# Side-chain swaps in a nanobody against an archaeal Pcc1-like subunit

Target, the KEOPS complex Pcc1-like subunit from a Thermoprotei archaeon: MHKVELAIEIPERKLLKSLYQSLQAECKAPVDRSGRNIVTVRIVNKNLLISITSKNISNLRAVTNTYLYLIYAALSTLEAVNKY

Starting nanobody: QVQLVESGGGPVEAGGSLRLSCAASGRTFSRYSMAWFRQAPGKEREFLSVLSMKSSLTSIADSVKGRFTMSRDPAKITVYLQMNGLKPEDTAVYYCAADRLPYNIIITWDDIYYDWGQGTQVTVSS

A model of the two together, with the target as the first chain:
Amino acid sequence: MHKVELAIEIPERKLLKSLYQSLQAECKAPVDRSGRNIVTVRIVNKNLLISITSKNISNLRAVTNTYLYLIYAALSTLEAVNKY
Amino acid sequence: QVQLVESGGGPVEAGGSLRLSCAASGRTFSRYSMAWFRQAPGKEREFLSVLSMKSSLTSIADSVKGRFTMSRDPAKITVYLQMNGLKPEDTAVYYCAADRLPYNIIITWDDIYYDWGQGTQVTVSS
């Protein structure tokens, strides 16, 4: 089993909850529905914690990049709105 | 672009302590995280610890939790790895790495780290 953990600090409570809900929806309806990858998303304090586990390192890389991209896209959109 | 220089390795007796340093030079690190990895002979590279330079985010591997502590100098772009209770199985080359992830993100995946130091040898005698 191969594992990647990532964490992001989001002090803005509404943004943290919104991103959490979006990633939880992705975890429940993953691109790969074979069950070969296990993704968990949790909130601890102001931190969003994501754990990705897979038997296959290529799948691990693909899923990790997917979640990084989703996080970047969401944060970039909110920075454009909240730049004041 | 970024140069990373590790120091503080060397021989040490089992049960002893060492403090590794990694100094970064180059562009401002307000958006980066820095991590420690190690690689023992014949083994794959192992994640040890990561710390965000912009936030309070940090992570440490379960295998060294309670013995190793990562910290940073608030005045410099320098991170440290304090290693206590050293064991012969801690013998390895220790690497400092930096990523270029935007935002306050830390990650334990070595493929994401773009900049690497040349490593410092730690040898723990029994």

The site spanned the target's strands, chiefly Val4 to Glu9 plus Asn47, and a helical face from Ile57 to Glu79. The nanobody's CDR3 paired with the first strand through backbone hydrogen bonds and reached across to the helix, while CDR2 met the strands. Residues are numbered sequentially along each chain, without an antibody scheme.

All structures and outcomes here were computed, and none was tested in the laboratory. Each variant was built on and compared with the best design so far, called the reference. Swaps always refer to nanobody residues.

## Leu57Ile

Leu57 in CDR2 rested against the target's Ala7, Ile8, Glu9 and Asn47. With isoleucine there, the variant was predicted to bind worse and could not be placed reliably. Both residues are equally large and hydrophobic, so moving the branch nearer the backbone probably spoiled the fit.

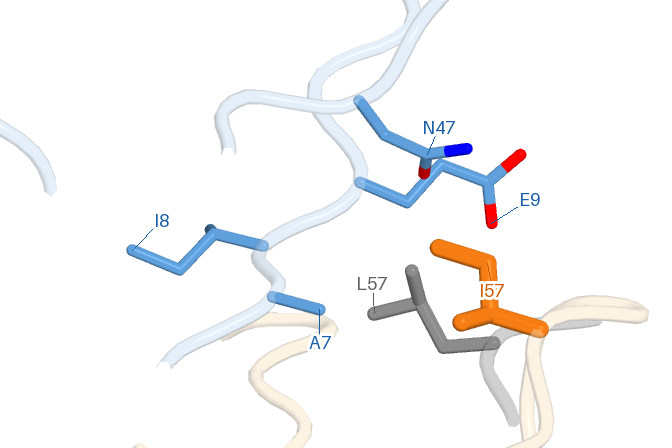
Leu57Ile beside target Ala7, Ile8, Glu9 and Asn47, with the old side chain gray, the new one orange and target residues blue. Throughout, dashed lines are the polar contacts of just the one model drawn; only those that persist from model to model count as bonds in the text.

## Tyr103Val and Ile106Leu

In CDR3, Tyr103 lay against the target's Tyr72, Leu75 and Glu79, hydrogen bonding to the last. Ile106 touched target Ala7 and paired with its backbone. Predicted binding was far worse, with no dependable pose. Valine lacks tyrosine's reach and hydroxyl, and leucine favors strands less than isoleucine, so either swap could have been responsible.

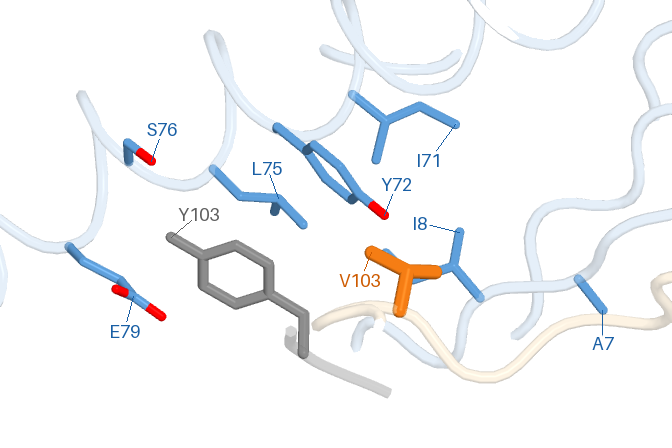
Tyr103Val near target Tyr72, Leu75 and Glu79, laid onto the earlier design's pose.

## Leu57Phe and Asn104His

This variant put rings in place of Leu57, by the target's Ala7 to Glu9 and Asn47, and Asn104, whose backbone bonded to that of target Glu9. It was predicted to bind far worse, and its placement was uncertain. Phenylalanine may have been too bulky, though histidine's share could not be separated.

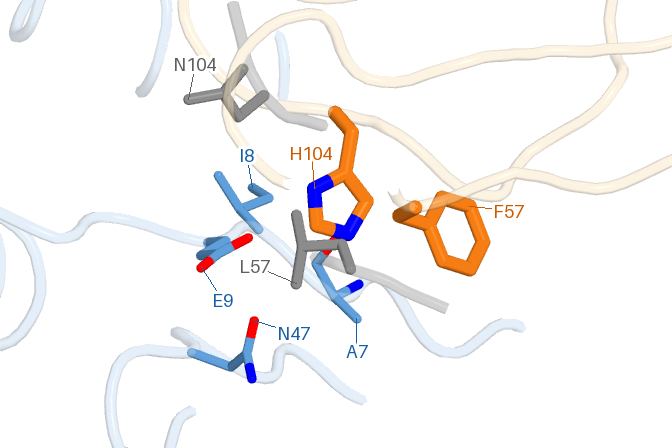
Leu57Phe and Asn104His with target Ala7, Ile8, Glu9 and Asn47.

## Tyr103Asn and Ile106Phe

Tyr103's contacts with the target helix and Ile106's with target Ala7 were again involved. The pair was predicted to bind far worse and yielded no trustworthy complex. Asparagine, like valine, may be too short to replace the ring, but the simultaneous swap at 106 left the cause open.

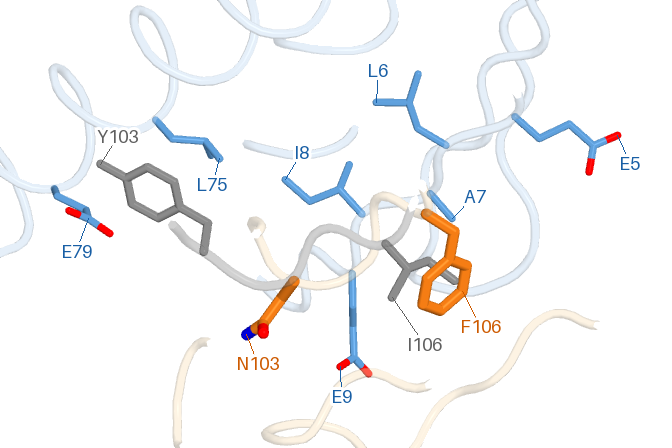
Tyr103Asn and Ile106Phe near target Ala7, Leu75 and Glu79, laid onto the earlier design's pose.

## Ser59Tyr

Ser59 in CDR2 only grazed the target's Glu5. Tyrosine made the predicted binding far worse and left the pose unresolved. A light contact need not mean spare room, and the ring may have crowded the strand.

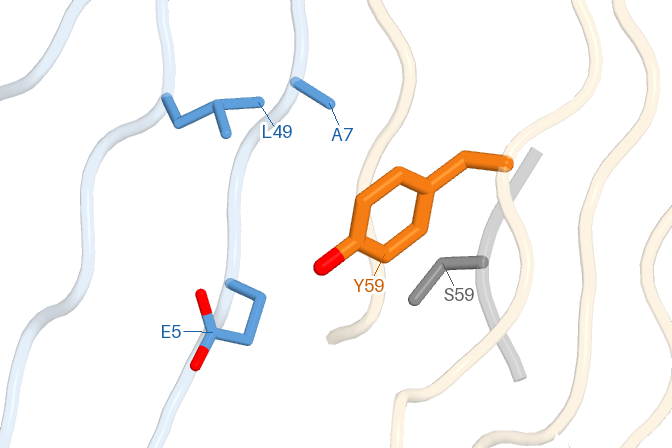
Ser59Tyr with target Glu5, Ala7 and Leu49.

## Ser55Tyr

Another CDR2 serine, Ser55, brushed the target's Glu9. This variant was predicted to bind far worse, without a clear docking position. The large ring may have disturbed the loop's shape, although so faint an original contact explained little.

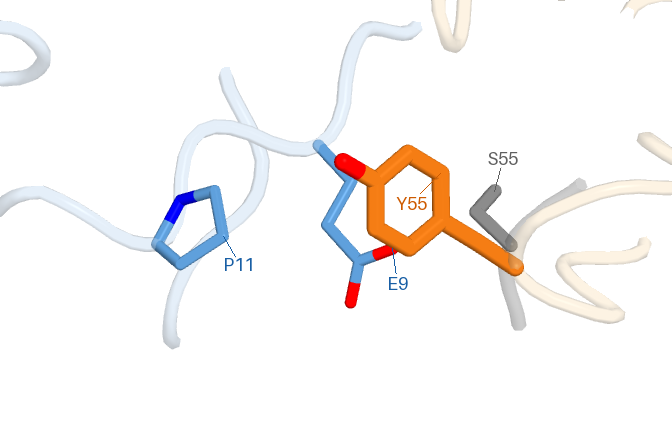
Ser55Tyr near target Glu9 and Pro11, laid onto the earlier design's pose.

## Ile107Tyr

Ile107 nestled against the target's Val4 and Leu6. The tyrosine variant was predicted to bind worse, and no reliable pose emerged. This hydrophobic patch probably suited a compact aliphatic side chain better than a long ring with a polar tip.

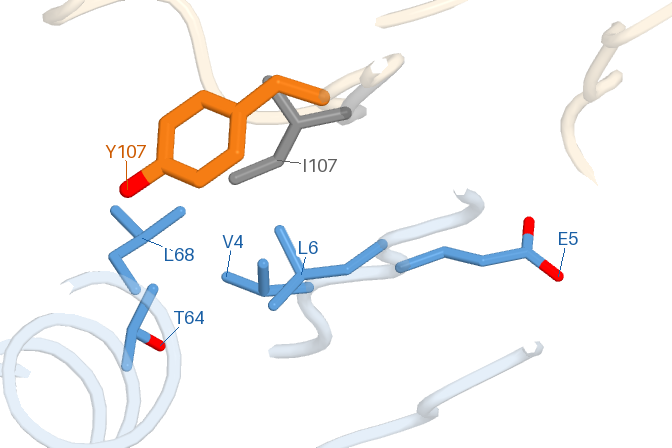
Ile107Tyr with target Val4, Leu6, Thr64 and Leu68.

## Asn104Phe

Asn104, linked to the target's Glu9 through the backbone, was now swapped alone. Binding was predicted to be far worse, with the complex poorly defined. A backbone bond does not explain a side-chain preference, but asparagine may have supported a loop conformation that neither phenylalanine nor histidine favored.

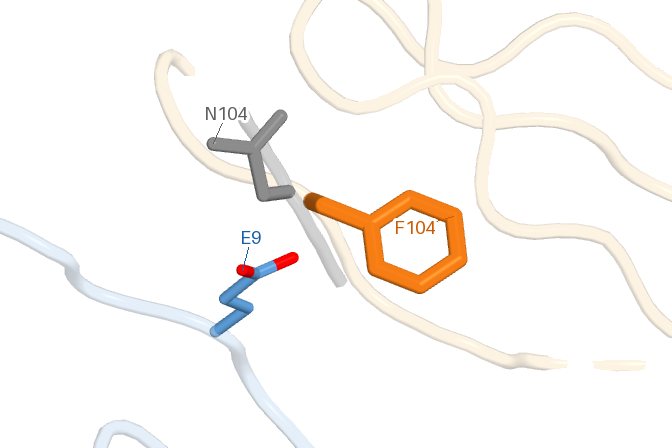
Asn104Phe beside target Glu9.

## Thr108Arg

Thr108 leaned on the target's Glu5 and held its backbone through both backbone and side-chain hydrogen bonds. Arginine was predicted to bind worse and gave no settled pose. Any attraction to the glutamate apparently failed to make up for threonine's short hydroxyl and strand-favoring branch.

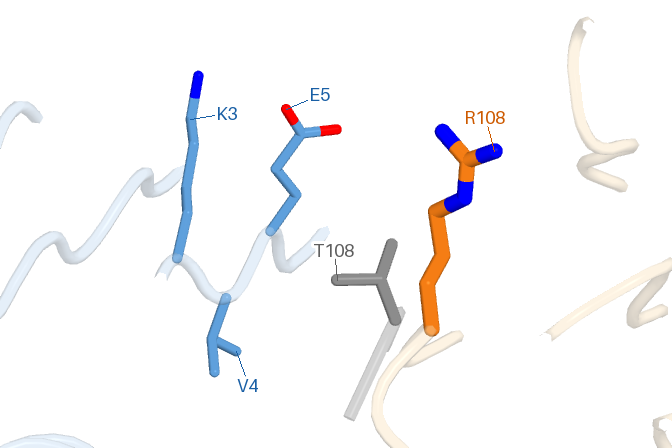
Thr108Arg with target Lys3, Val4 and Glu5.

## Pro102Lys

Pro102 sat against the target's Tyr72. With lysine, the variant was predicted to bind far better and became the reference. Lys102 formed a salt bridge with target Glu79 and a hydrogen bond to Tyr72 involving the backbone, while the nanobody's Ile105 gained contact with target Leu68. The positive charge likely suited this acidic end of the helix, and removing proline may also have let the loop settle.

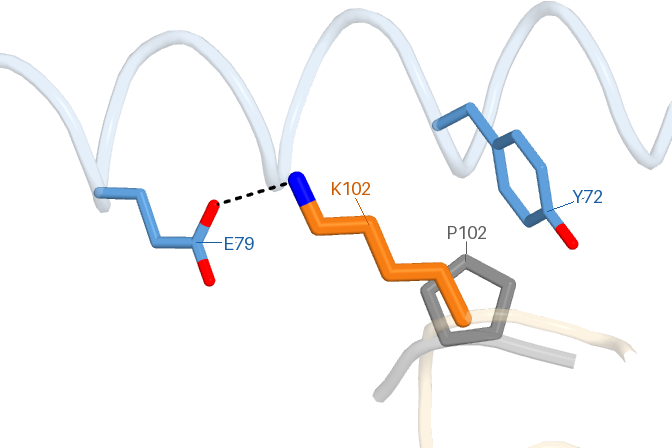
Pro102Lys with target Tyr72 and Glu79.

## Trp109Leu

In the reference, Trp109 touched the target's Val4, Arg61 and Thr64. The leucine variant was predicted to bind better and was carried forward. Leu109 kept those partners, while nanobody Ser59 gained a hydrogen bond to target Glu5 and nanobody Asp111 drew against target Arg61. The smaller hydrophobic side chain may have allowed closer seating.

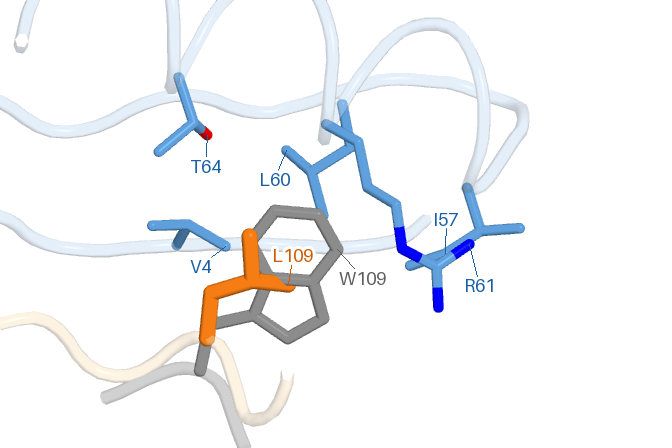
Trp109Leu with target Val4, Ile57, Leu60, Arg61 and Thr64.

## Ile107Lys and Leu109Val

Ile107 now contacted the target's Leu6 and Leu68, and Leu109 its Val4, Arg61 and Thr64. Swapping both gave far worse predicted binding and no credible pose. A charge among leucines was a plausible cause, but valine might also have been too short.

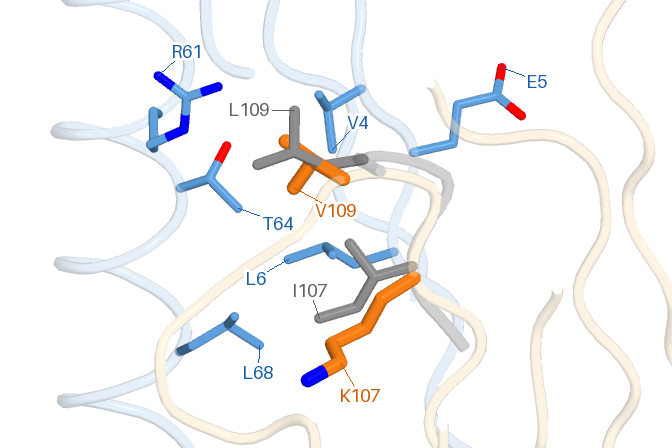
Ile107Lys and Leu109Val with target Val4, Leu6, Arg61, Thr64 and Leu68.

## Ile105Val and Thr108Ser

These swaps each removed a methyl group, from Ile105, against the target's Ile8 and Tyr72, and from Thr108, on target Glu5. The variant was predicted to bind worse. Val105 touched target Leu6, Ile8 and Leu68 but not Tyr72, and Ser108 kept the hydrogen bonds while losing threonine's close packing.

Nanobody Tyr103 gained a hydrogen bond to target Ser76, but Ser59 lost its bond to target Glu5 and Lys102 its packing against target Tyr72. A looser fit was the likely cost, attributable to neither swap alone.

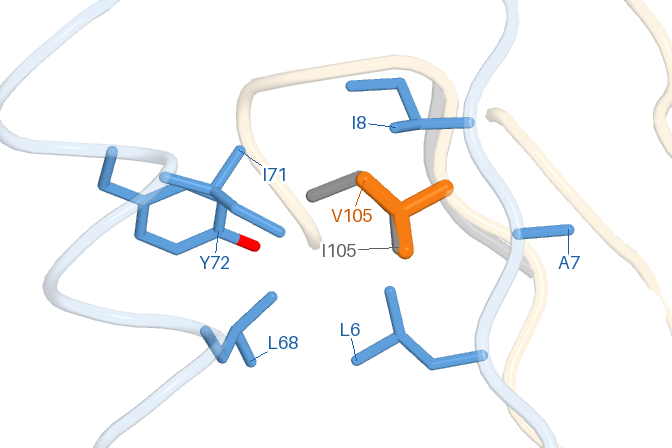
Ile105Val with target Leu6, Ile8, Leu68 and Tyr72.

## Leu101Tyr

Leu101 made only glancing contact with the target's Leu68 and Tyr72. The prediction for tyrosine was worse binding. Yet Tyr101 lay firmly against both, and nanobody Ser55 closed on target Glu9, so the contacts did not explain the result.

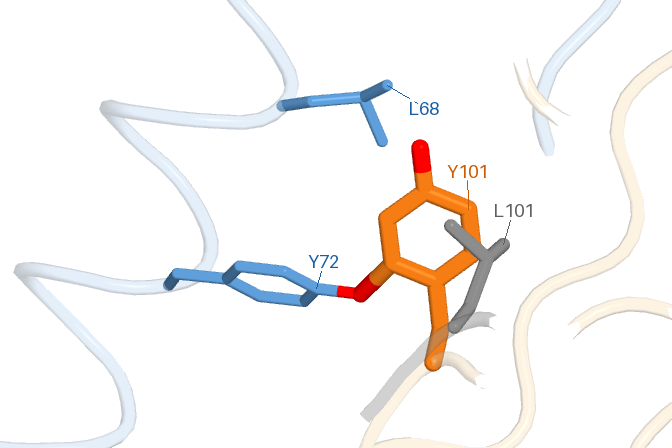
Leu101Tyr with target Leu68 and Tyr72.

## Asp111Gly

Asp111 lay against the target's Arg61 and formed a salt bridge with it. The glycine variant was predicted to bind about as well, and the reference kept aspartate. Gly111 had no lasting target contact, suggesting that the bridge added little, as is common for charge pairs exposed to water.

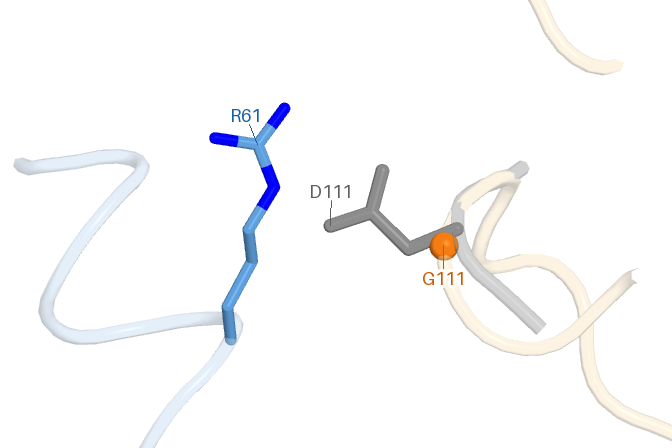
Asp111Gly beside target Arg61.

## Leu57Asp

Leu57 still covered the target's Ala7, Ile8, Glu9 and Asn47. Aspartate was predicted to bind far worse, leaving the nanobody's position in doubt. It removed hydrophobic surface and probably put like charges together at Glu9. With the isoleucine result, this suggested that both leucine's shape and its nonpolar character mattered.

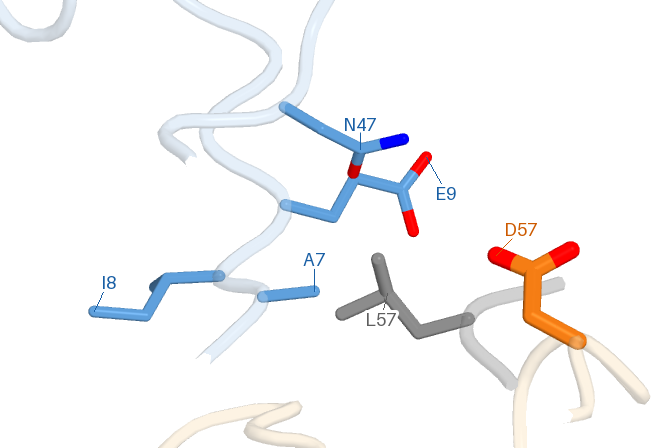
Leu57Asp with target Ala7, Ile8, Glu9 and Asn47.

## Asp99Val and Ile112Phe

Neither Asp99 nor Ile112 in CDR3 touched the target consistently. This variant was predicted to bind better and became the reference. Phe112 reached the target's Thr64, Asn65 and Leu68, while Val99 stayed out of contact. Nanobody Ser56 gained hydrogen bonds to target Glu9 and Tyr103 reached target Ile8, though Leu109 left target Arg61 and Thr64.

The ring plausibly covered helix surface that isoleucine had missed, but Val99 could have helped by shaping the loop.

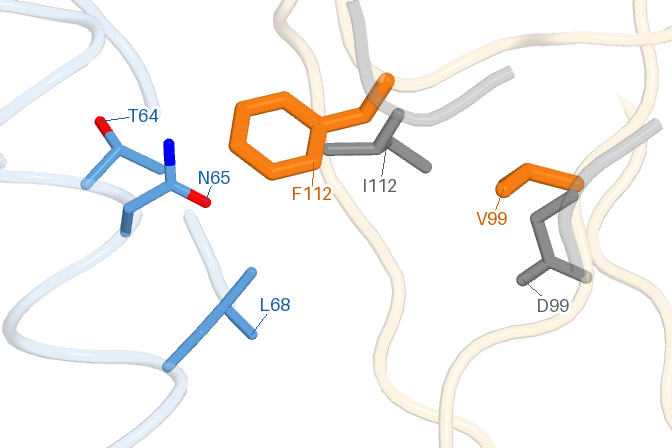
Asp99Val and Ile112Phe with target Thr64, Asn65 and Leu68.

## Ile107Gln and Phe112Val

Ile107 rested on the target's Val4 and Leu6, and Phe112 on its Thr64, Asn65 and Leu68. Together the swaps were predicted to make binding far worse. Gln107 retained only Leu6, and Val112 lost steady contact altogether. Nanobody Ser56 also lost its bonds to target Glu9, and Lys102 its packing against target Tyr72. Reduced hydrophobic cover at either position could have loosened the interface.

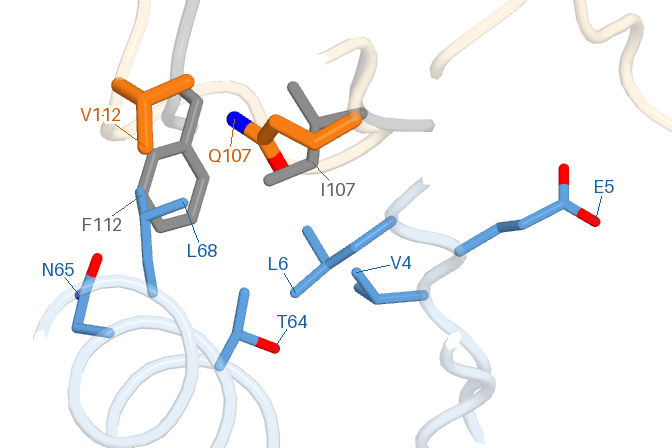
Ile107Gln and Phe112Val with target Val4, Leu6, Thr64, Asn65 and Leu68.

## The final design

Best design overall: QVQLVESGGGPVEAGGSLRLSCAASGRTFSRYSMAWFRQAPGKEREFLSVLSMKSSLTSIADSVKGRFTMSRDPAKITVYLQMNGLKPEDTAVYYCAAVRLKYNIIITLDDFYYDWGQGTQVTVSS

It carried Asp99Val, Pro102Lys, Trp109Leu and Ile112Phe, and was predicted to bind far better than the start, with a confidently modelled interface. Lys102 lay against target Tyr72, although its earlier salt bridge was no longer evident, and Leu109 touched target Val4 and Leu60.

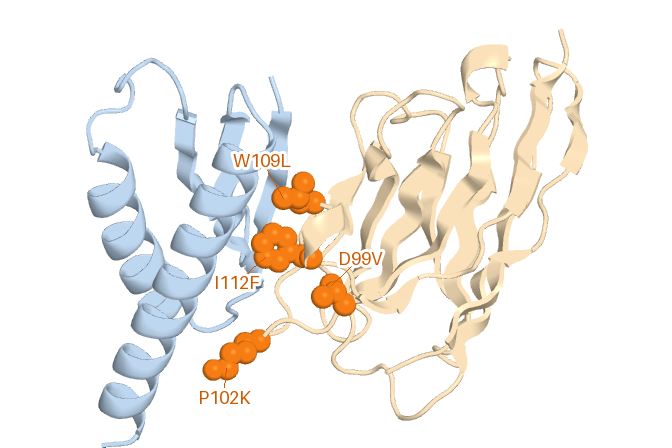
The final complex, with the target pale blue, the nanobody pale orange and side chains that differ from the start as orange spheres.

## What this target wants

The predictions favored a CDR3 that paired with the target's strand at Glu5 and Ala7, using the branched residues Ile106 and Thr108. Around that pairing they favored nonpolar side chains: nanobody Ile105 against target Ile8, Leu68 and Tyr72, Ile107 against target Val4 and Leu6, and leucine rather than tryptophan at 109.

Along the helix, the favored design set nanobody Tyr103 against target Tyr72, Leu75 and Glu79, and Phe112 against target Thr64, Asn65 and Leu68. The evidence for these rings, and for Ile105 and Ile106, came only from paired swaps. Lysine in place of proline at 102 gave the largest predicted gain, whereas the salt bridge to target Arg61 appeared dispensable.

In CDR2, the predictions favored leucine at 57, with small serines beside the target's Glu5 and Glu9. They argued against tyrosine at nanobody positions 55, 59, 101 and 107, a ring at 104, aspartate at 57 and arginine at 108, and, less directly, against polar or charged residues at 107.